# Side-chain swaps in a minibinder for a DUF2442 protein

Our target was a DUF2442 domain-containing protein from Senegalimassilia.

Target sequence: MAVCSREWDIGLDVVAVCADANHTVVVTWTDGFVGRFDVASYLEHCPASWQHVLDAGYFQQVRIAETGDTIEWPEGQDVAPETLYEQAIPIDAAR

Starting binder: GDEEIRRVAAGLPPELRAVLLRFIATLRRVARLLPRLPEDARFSVLKYLAKVAYILRKLAARPPTEERARYAAEKIRKYLDVAERIVERNLQ

Backbone model:
């Protein structure tokens, strides 16, 4: 039985985000998907100045982005919406 | 090229045509200004512009409904607003 990959599309918005342990975030989308995203790994592809996103007090300030389809931090750091949705690990698949 | 883009724009719903033309204008402006932007501003601006290009490619692959076109135009407009705001705040 084949496992289908998730593909982001226009119209998928974020309805909730919560900072979690190990520099991950838990994100819920309008299609009901709930996933965990590894922010630390993502930041390896970003400018070095974005590393401070991992600072404990600042990390907790994650929120739904102005664009509605992803997450951001107050100084403008964000994640590409397709990356966030497609690379998040399903919560309900936990063992 | 520019002529191909204008041909595609002419065939799109008005909302998508307007944002495509604005996107092209923004790309040209950003290309001139990139060397003057700090590294993190360049990264952010290019990321937002890449996101617009991605959405437009998806719309070109499968013609949108009117509702999807309006939603996409609104999203593209927001991305362009953010990108332009970053450029304005970070010019030296």
């Amino acid at each position: 039985m084949a496992v289908c990959s998730r593909e982001w599309d226009i119209g998928l918005d974020v309805v909730a985000v919560c900072a979690d342990a190990n520099h991950t975030v838990v994100v819920t989308w309008t299609d009901g998907f709930v996933g965990r995203f590894d922010v630390a790994s993502y930041l390896e592809h970003c400018p070095a100045s974005w590393q401070h996103v991992l600072d404990a007090g600042y990390f907790q300030q994650v929120r739904i982005a102005e664009t509605g389809d992803t997450i951001e931090w107050p100084e403008g750091q964000d994640v590409a919406p397709e990356t966030l949705y497609e690379q998040a690990i399903p919560i309900d698949a936990a063992r | 090229g520019d002529e191909e883009i204008r041909r595609v724009a002419a065939g799109l719903p008005p909302e998508l045509r307007a944002v495509l033309l604005r996107f092209i204008a923004t790309l040209r402006r950003v290309a001139r200004l990139l060397p003057r932007l700090p590294e993190d501003a360049r990264f952010s601006v290019l990321k937002y512009l890449a996101k617009v290009a991605y959405i437009l490619r998806k719309l070109a692959a499968r013609p949108p409904t009117e509702e999807r076109a309006r939603y996409a135009a609104e999203k593209i407009r927001k991305y362009l607003d953010v990108a332009e705001r970053i450029v304005e705040r970070n010019l030296q």

Every structure here was predicted, and every verdict on binding was computed from those models rather than measured.

## Y79F

We begin on the binder's helix 4, where Y79 rested against target T67 and hydrogen-bonded to target D69. The swap Y79F removed just its hydroxyl.

Predicted affinity was lower, so the starting binder remained our working design. The phenylalanine ring still touched T67 and D69, but it had no hydrogen bond to offer. In this setting, that bond probably helped secure the helix.

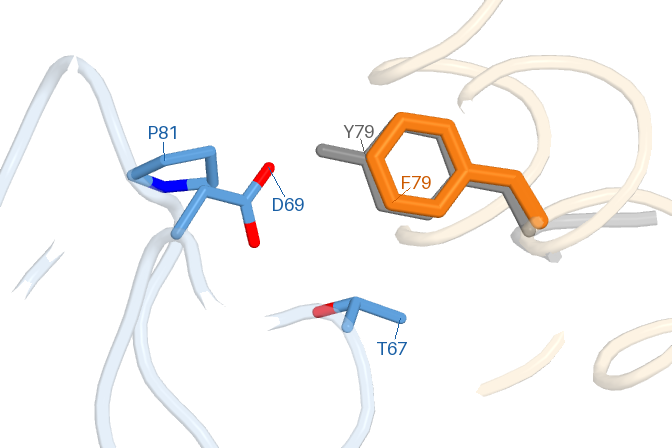
Y79F beside target T67, D69 and P81, with the old side chain in gray, the new one in orange and target residues in blue. Only one of the repeated predictions is pictured each time, with dashes for its possible hydrogen bonds; the text follows the consensus of the predictions, so the two can differ.

## F43H and L59A

This mutant changed two places on binder helix 3. F43H replaced a ring nestled against target C46, P47 and W50, while L59A shortened a leucine that touched target I10.

It underperformed badly in silico and was dropped. The model could not place the binder reliably, so we have no new contacts to inspect. Weakening two hydrophobic patches at once is a plausible cause, though we cannot divide the blame.

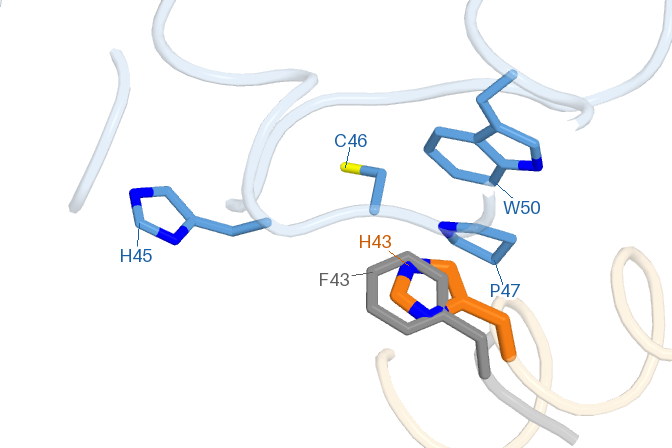
F43H with target H45, C46, P47 and W50.

## D40T and I55W

Staying on helix 3, D40T altered a residue that only grazed target P47, S49 and W50. Its companion, I55W, put a bulky ring where isoleucine had met target W8 and I10.

The pair lowered predicted affinity and was set aside. T40 remained peripheral, while W55 lay against target W8, D9 and I10. But look at the neighbors: binder Y54 lost contact with W8, and binder K58 lost its hydrogen bond to the W8 backbone. The tryptophan may have crowded them, outweighing some added packing from helix 4.

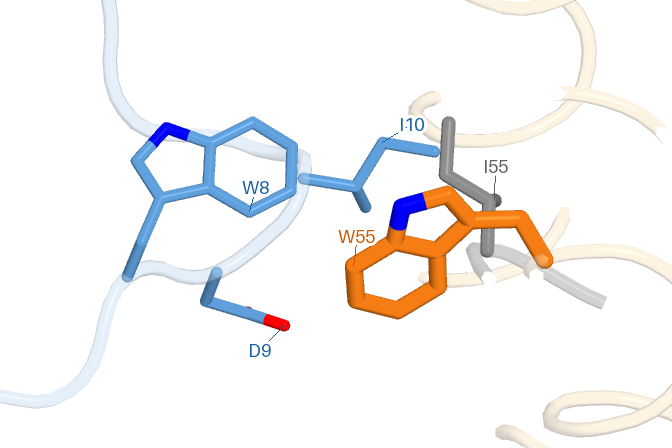
I55W next to target W8, D9 and I10.

## R68P

Now consider R68, on binder helix 4, which formed a salt bridge with target D9. Here the swap was R68P.

This mutant underperformed the working design in silico and went no further. Proline made no lasting contact with the target, and although binder K75 gained a salt bridge to target D69, binder K78 came away from target T67. Losing the bridge to D9 probably mattered here, and proline may also have strained the helix.

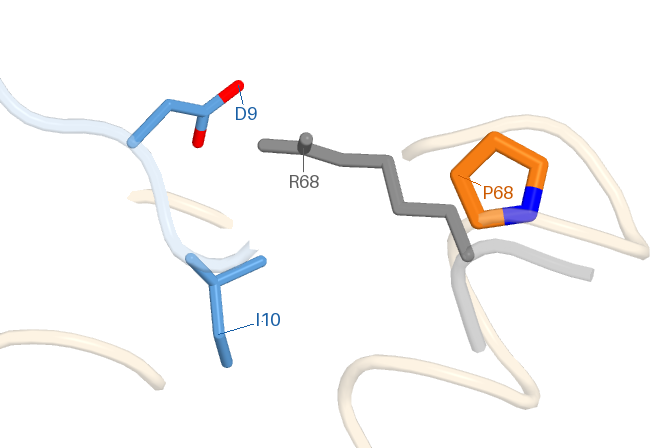
R68P with target D9 and I10.

## Y54D and R68Q

Binder Y54 leaned on target W8 and E82. Y54D turned it into a small acid, and R68Q put a neutral amide in place of the arginine paired with target D9.

Predicted affinity fell, and neither swap was kept. Neither new side chain held a steady contact, and binder K58 and L59 lost interactions along target W8 to I10. An aspartate seems a poor neighbor for an indole ring and a glutamate, but the missing arginine could have contributed too.

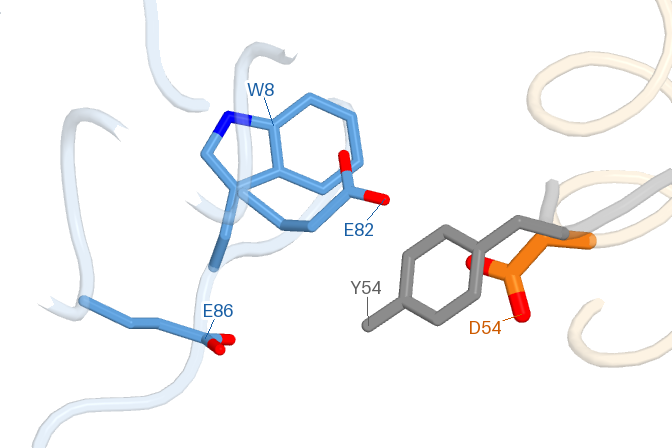
Y54D with target W8, E82 and E86.

## E39V

Out at the edge of the interface, binder E39 just brushed target P47. E39V exchanged its charge for a small, branched hydrocarbon.

The computed result was essentially a tie, and the working design stood. Valine found no stable partner on the target. Presumably the glutamate had contributed little, leaving little to lose.

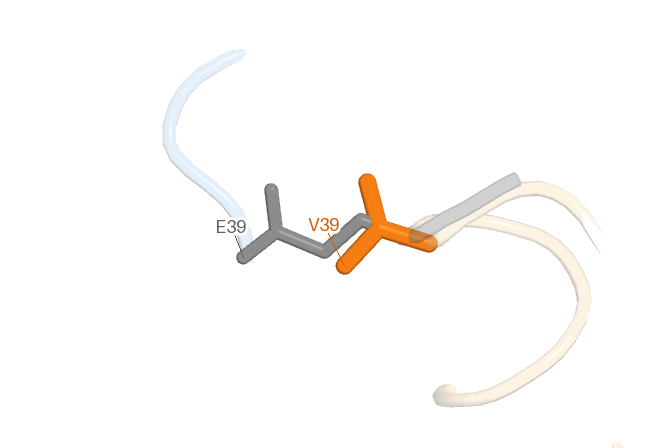
E39V on the binder, with no target residue near enough to be drawn.

## R68H

Back at binder position 68, R68H offered a compact ring in place of the long arginine that bridged to target D9.

The mutant had lower predicted affinity, so arginine stayed. Histidine settled against target I10 without replacing the salt bridge. Around it, binder L59 lost contact with I10, and binder K75 shifted its packing from target D69 to I10. A shorter, mostly neutral side chain apparently could not support this loop as arginine had.

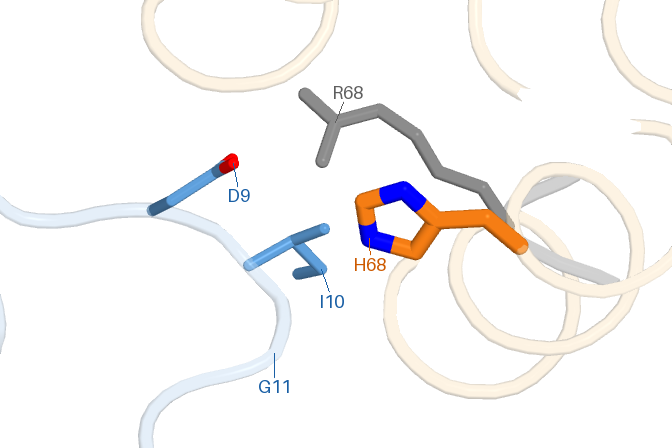
R68H alongside target D9, I10 and G11.

## R62K and R68H

Target D9 was also paired with R62, in the binder loop between helices 3 and 4. Combining R62K with R68H changed both of these arginines.

In silico, the combination underperformed and was discarded. H68 again touched target I10, while K62 made no consistent contact despite its positive charge. Leaving D9 without those partners is a reasonable explanation. However, R68H had been unfavorable alone, so we cannot tell what the lysine cost.

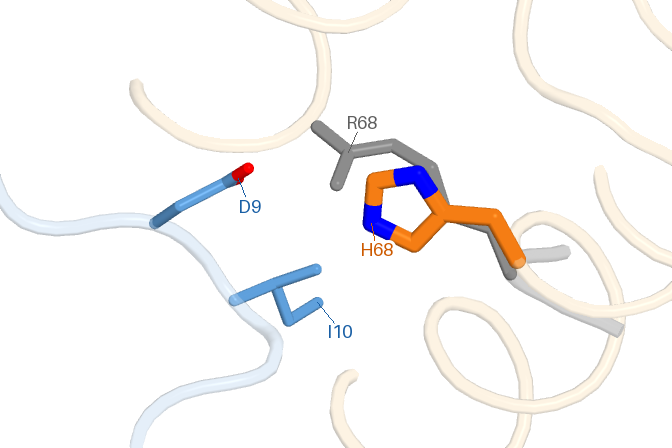
R68H in the double mutant, with target D9 and I10.

## L59Y and Y79L

Here a leucine and a tyrosine traded places on the binder. L59Y enlarged the residue touching target I10, and Y79L removed the ring that met target T67 and hydrogen-bonded to D69.

Predicted affinity dropped sharply, leaving the working design as it was. No trustworthy bound arrangement emerged, so contacts cannot explain the result. Both mutants that had altered L59 fared very poorly, which hints that its fit mattered, but each carried a second swap.

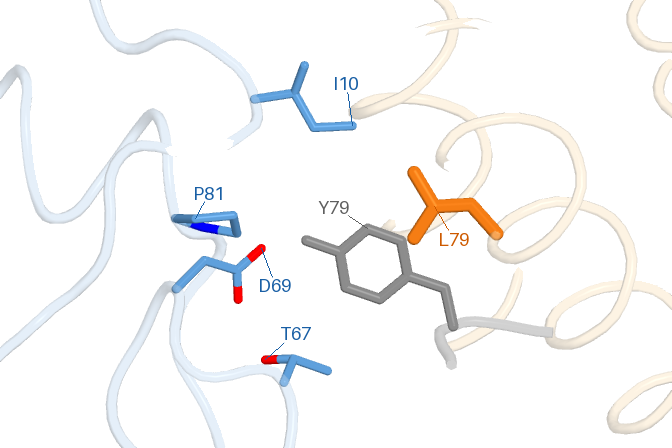
Y79L with target I10, T67, D69 and P81.

## K51H

Turn to the middle of binder helix 3. K51 made a salt bridge with target D78 and lay against target P81, and K51H replaced that flexible chain with an imidazole ring.

This mutant outperformed the working design by a wide margin in silico and took its place. Histidine gave up the bridge but kept P81, reached target W8 and hydrogen-bonded to target E82. Elsewhere, binder E39, K47 and K58 gained packing against target P47, A80 and I10, respectively, though some other contacts slipped.

Why might that trade pay? D78 still had binder K47 and Y48 as partners, so the lysine may have been dispensable. A ring able both to pack and to hydrogen-bond seems better matched to this mixed patch.

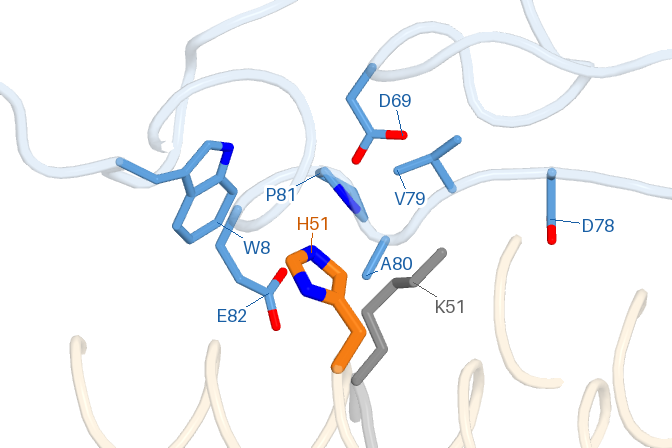
K51H among target W8, D78, P81, E82 and their neighbors.

## R68Q and Y79T

With H51 in place, binder R68 bridged to target D9 and touched I10. Binder Y79 contacted target T67, D69 and P81, with a hydrogen bond to D69. This mutant combined R68Q and Y79T.

Predicted affinity hardly moved, and the swaps were not adopted. Q68 only skimmed I10, and T79 only skimmed T67, so the contacts do not account for the tie. Both positions had been sensitive earlier; perhaps H51 made the binder less dependent on helix 4.

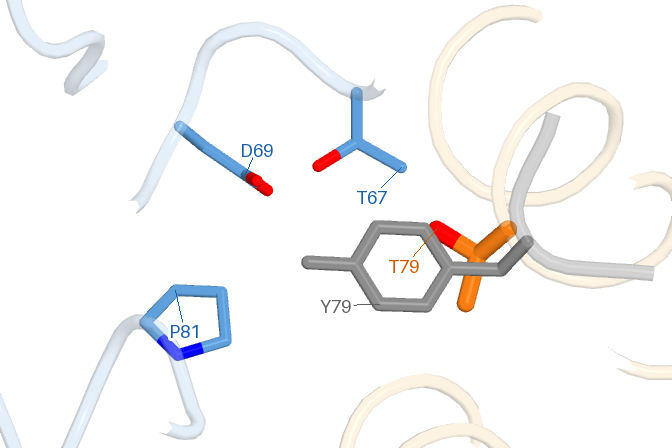
Y79T with target T67, D69 and P81.

## F43M and K47T

On binder helix 3, F43M replaced the ring lying against target C46, P47 and W50. One turn along, K47T shortened the lysine that paired with target D78 and touched A80.

The mutant underperformed severely in silico, so both original residues stayed. Neither methionine nor threonine kept a steady hold on the target. This stretch of helix had probably lost its footing, although the mutant alone could not tell us which swap mattered more.

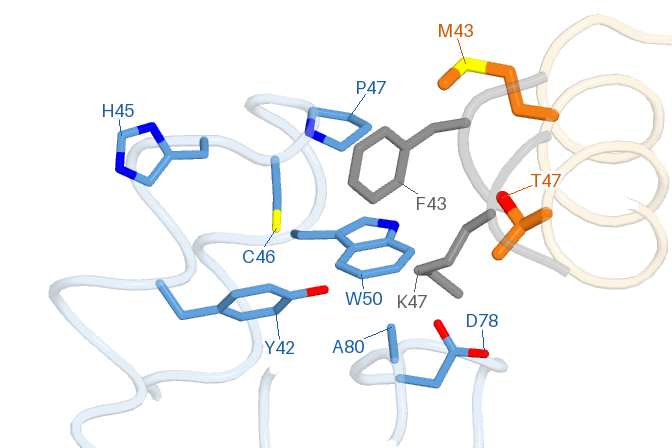
F43M and K47T with target residues including C46, P47, W50, D78 and A80.

## Y54V

We return to binder Y54, whose ring touched target W8 and E82. Y54V substituted a much smaller, purely nonpolar side chain.

Predicted affinity was higher, and V54 joined H51 in the working design. Valine kept the contact with W8 and let go of E82. Since it added no contact, the reason is uncertain. An aliphatic group may simply have fitted beside W8 and binder H51 more comfortably than tyrosine did.

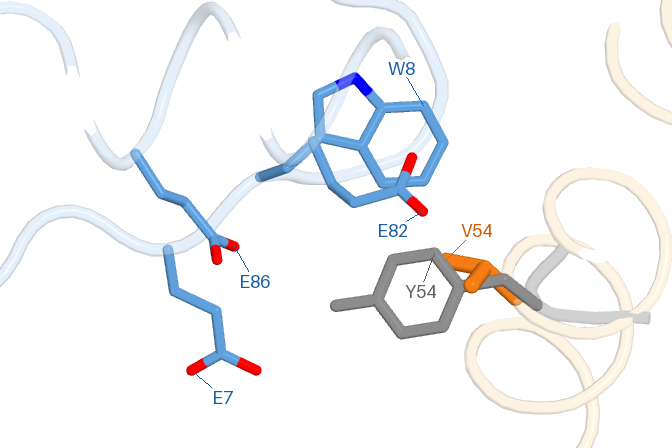
Y54V with target E7, W8, E82 and E86.

## K47E and R68V

K47E reversed the charge of the binder lysine that bridged to target D78 and touched A80. Alongside it, R68V removed the arginine that engaged target D9 and I10.

The mutant performed about level with the working design in silico and was not carried forward. E47 only grazed target Y42 and A80, and V68 scarcely reached I10. Apparently these salt bridges were not essential by this stage. That also casts suspicion on F43M in the earlier pairing with K47T, though no mutant isolated it.

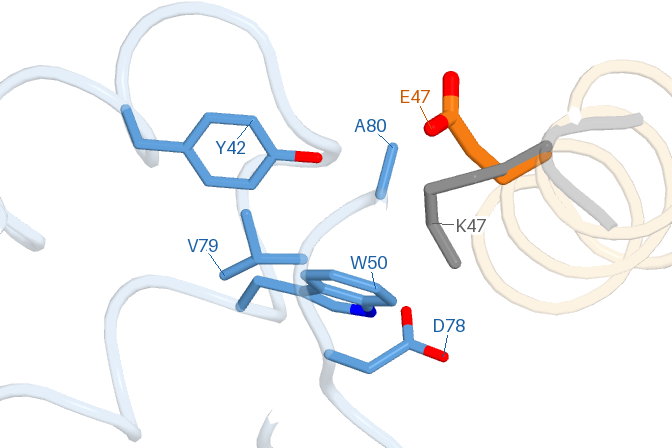
K47E with target Y42, W50, D78, V79 and A80.

## Y71R

On binder helix 4, Y71 covered target I10 and G11 and hydrogen-bonded to D13. Y71R placed a positive charge near that acidic residue.

The swap lowered predicted affinity, so tyrosine was retained. Arginine formed no salt bridge with D13 and made only glancing contact with I10 and G11. The likely lesson is that this loop suited a flat ring with a well-placed hydroxyl, and complementary charge was no substitute.

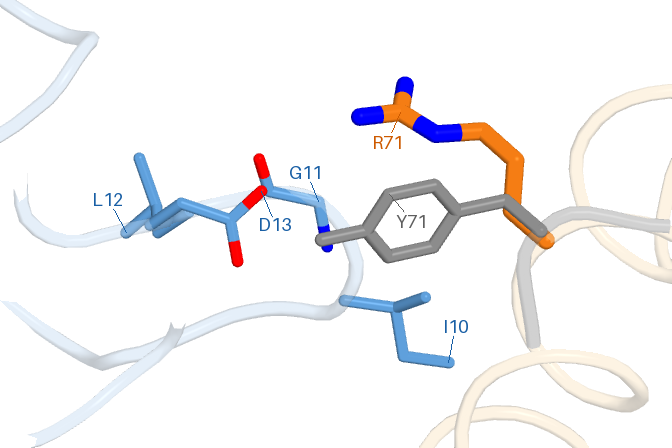
Y71R beside target I10, G11, L12 and D13.

## K58H

Binder K58 formed a salt bridge with target E7, hydrogen-bonded to the backbone of W8, and lay along W8 and I10. This mutant carried K58H.

There was little change in predicted affinity, and the working design kept its lysine. Histidine lost the polar interactions but sat against target W8, D9 and I10. Its packing may have roughly repaid the loss.

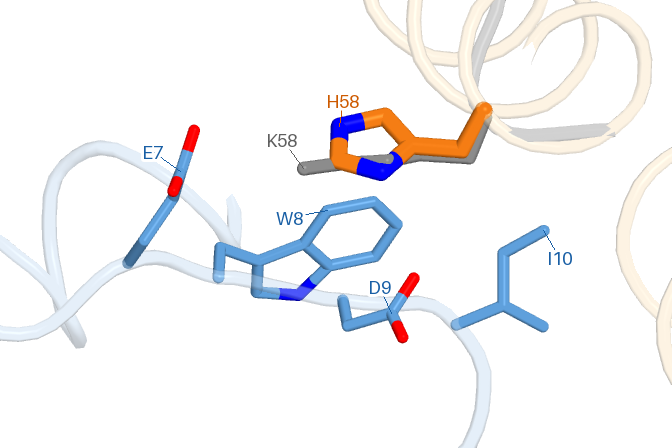
K58H with target E7, W8, D9 and I10.

## Y48R and V54L

Binder Y48 touched and hydrogen-bonded to target D78, while binder V54 rested on target W8. Y48R introduced a positive charge, and V54L lengthened the nonpolar side chain.

Together they outperformed the working design in silico, and both were kept. R48 formed a salt bridge with D78 and a hydrogen bond to the backbone of target G76. L54 held W8 and also reached target E82. Nearby, binder K47 gained a hydrogen bond to the D78 backbone. Better pairing around D78 and fuller packing beside W8 could each have helped, but we cannot separate their effects.

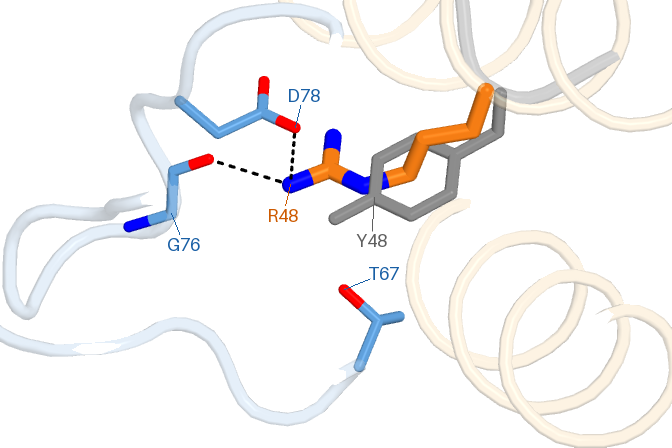
Y48R with target T67, G76 and D78.

## What this target wants from a binder

That last mutant was the best overall. It differed from the start by Y48R, K51H and Y54L, had far higher predicted affinity, and gave a confidently modelled interface.

Final binder: GDEEIRRVAAGLPPELRAVLLRFIATLRRVARLLPRLPEDARFSVLKRLAHVALILRKLAARPPTEERARYAAEKIRKYLDVAERIVERNLQ

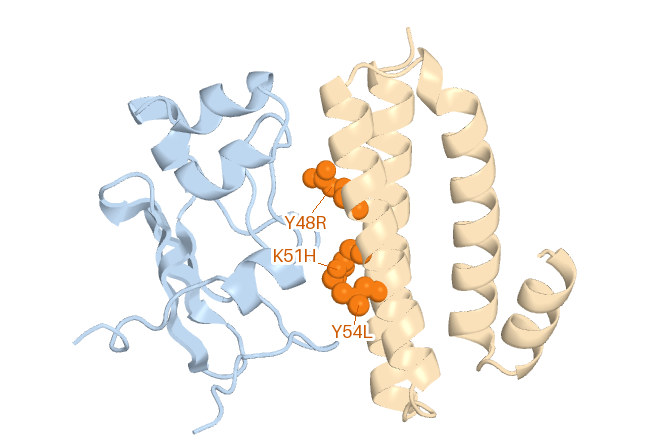
The final complex, with the target in pale blue, the binder in pale orange and side chains that differ from the start as orange spheres.

So what should we take away? The predictions favored an interface built on binder helix 3 and supported by helix 4. The clearest preference was histidine at 51, packing against target W8 and P81 while hydrogen-bonding to E82. Beside it, they favored an aliphatic residue at 54: valine helped alone, and leucine did well together with arginine at 48, which faced target D78.

They also favored keeping binder Y71 over target I10, G11 and D13. Phenylalanine at 43, against target C46, P47 and W50, looked worth preserving, as did isoleucine at 55 and leucine at 59 against target I10, although that evidence came from paired swaps.

Positive side chains matched this acidic surface, but not every salt bridge earned its place. Binder R68 and the hydroxyl of Y79 mattered in the starting design, whereas designs carrying H51 tolerated certain replacements at 47, 58, 68 and 79.

Finally, the predictions argued against arginine at binder position 71 and, more tentatively, against an acid at 54, a bulky ring at 55, or disturbing F43 and L59. They favored side chains that fitted the target's nonpolar patches, with charge placed where it could actually reach a partner.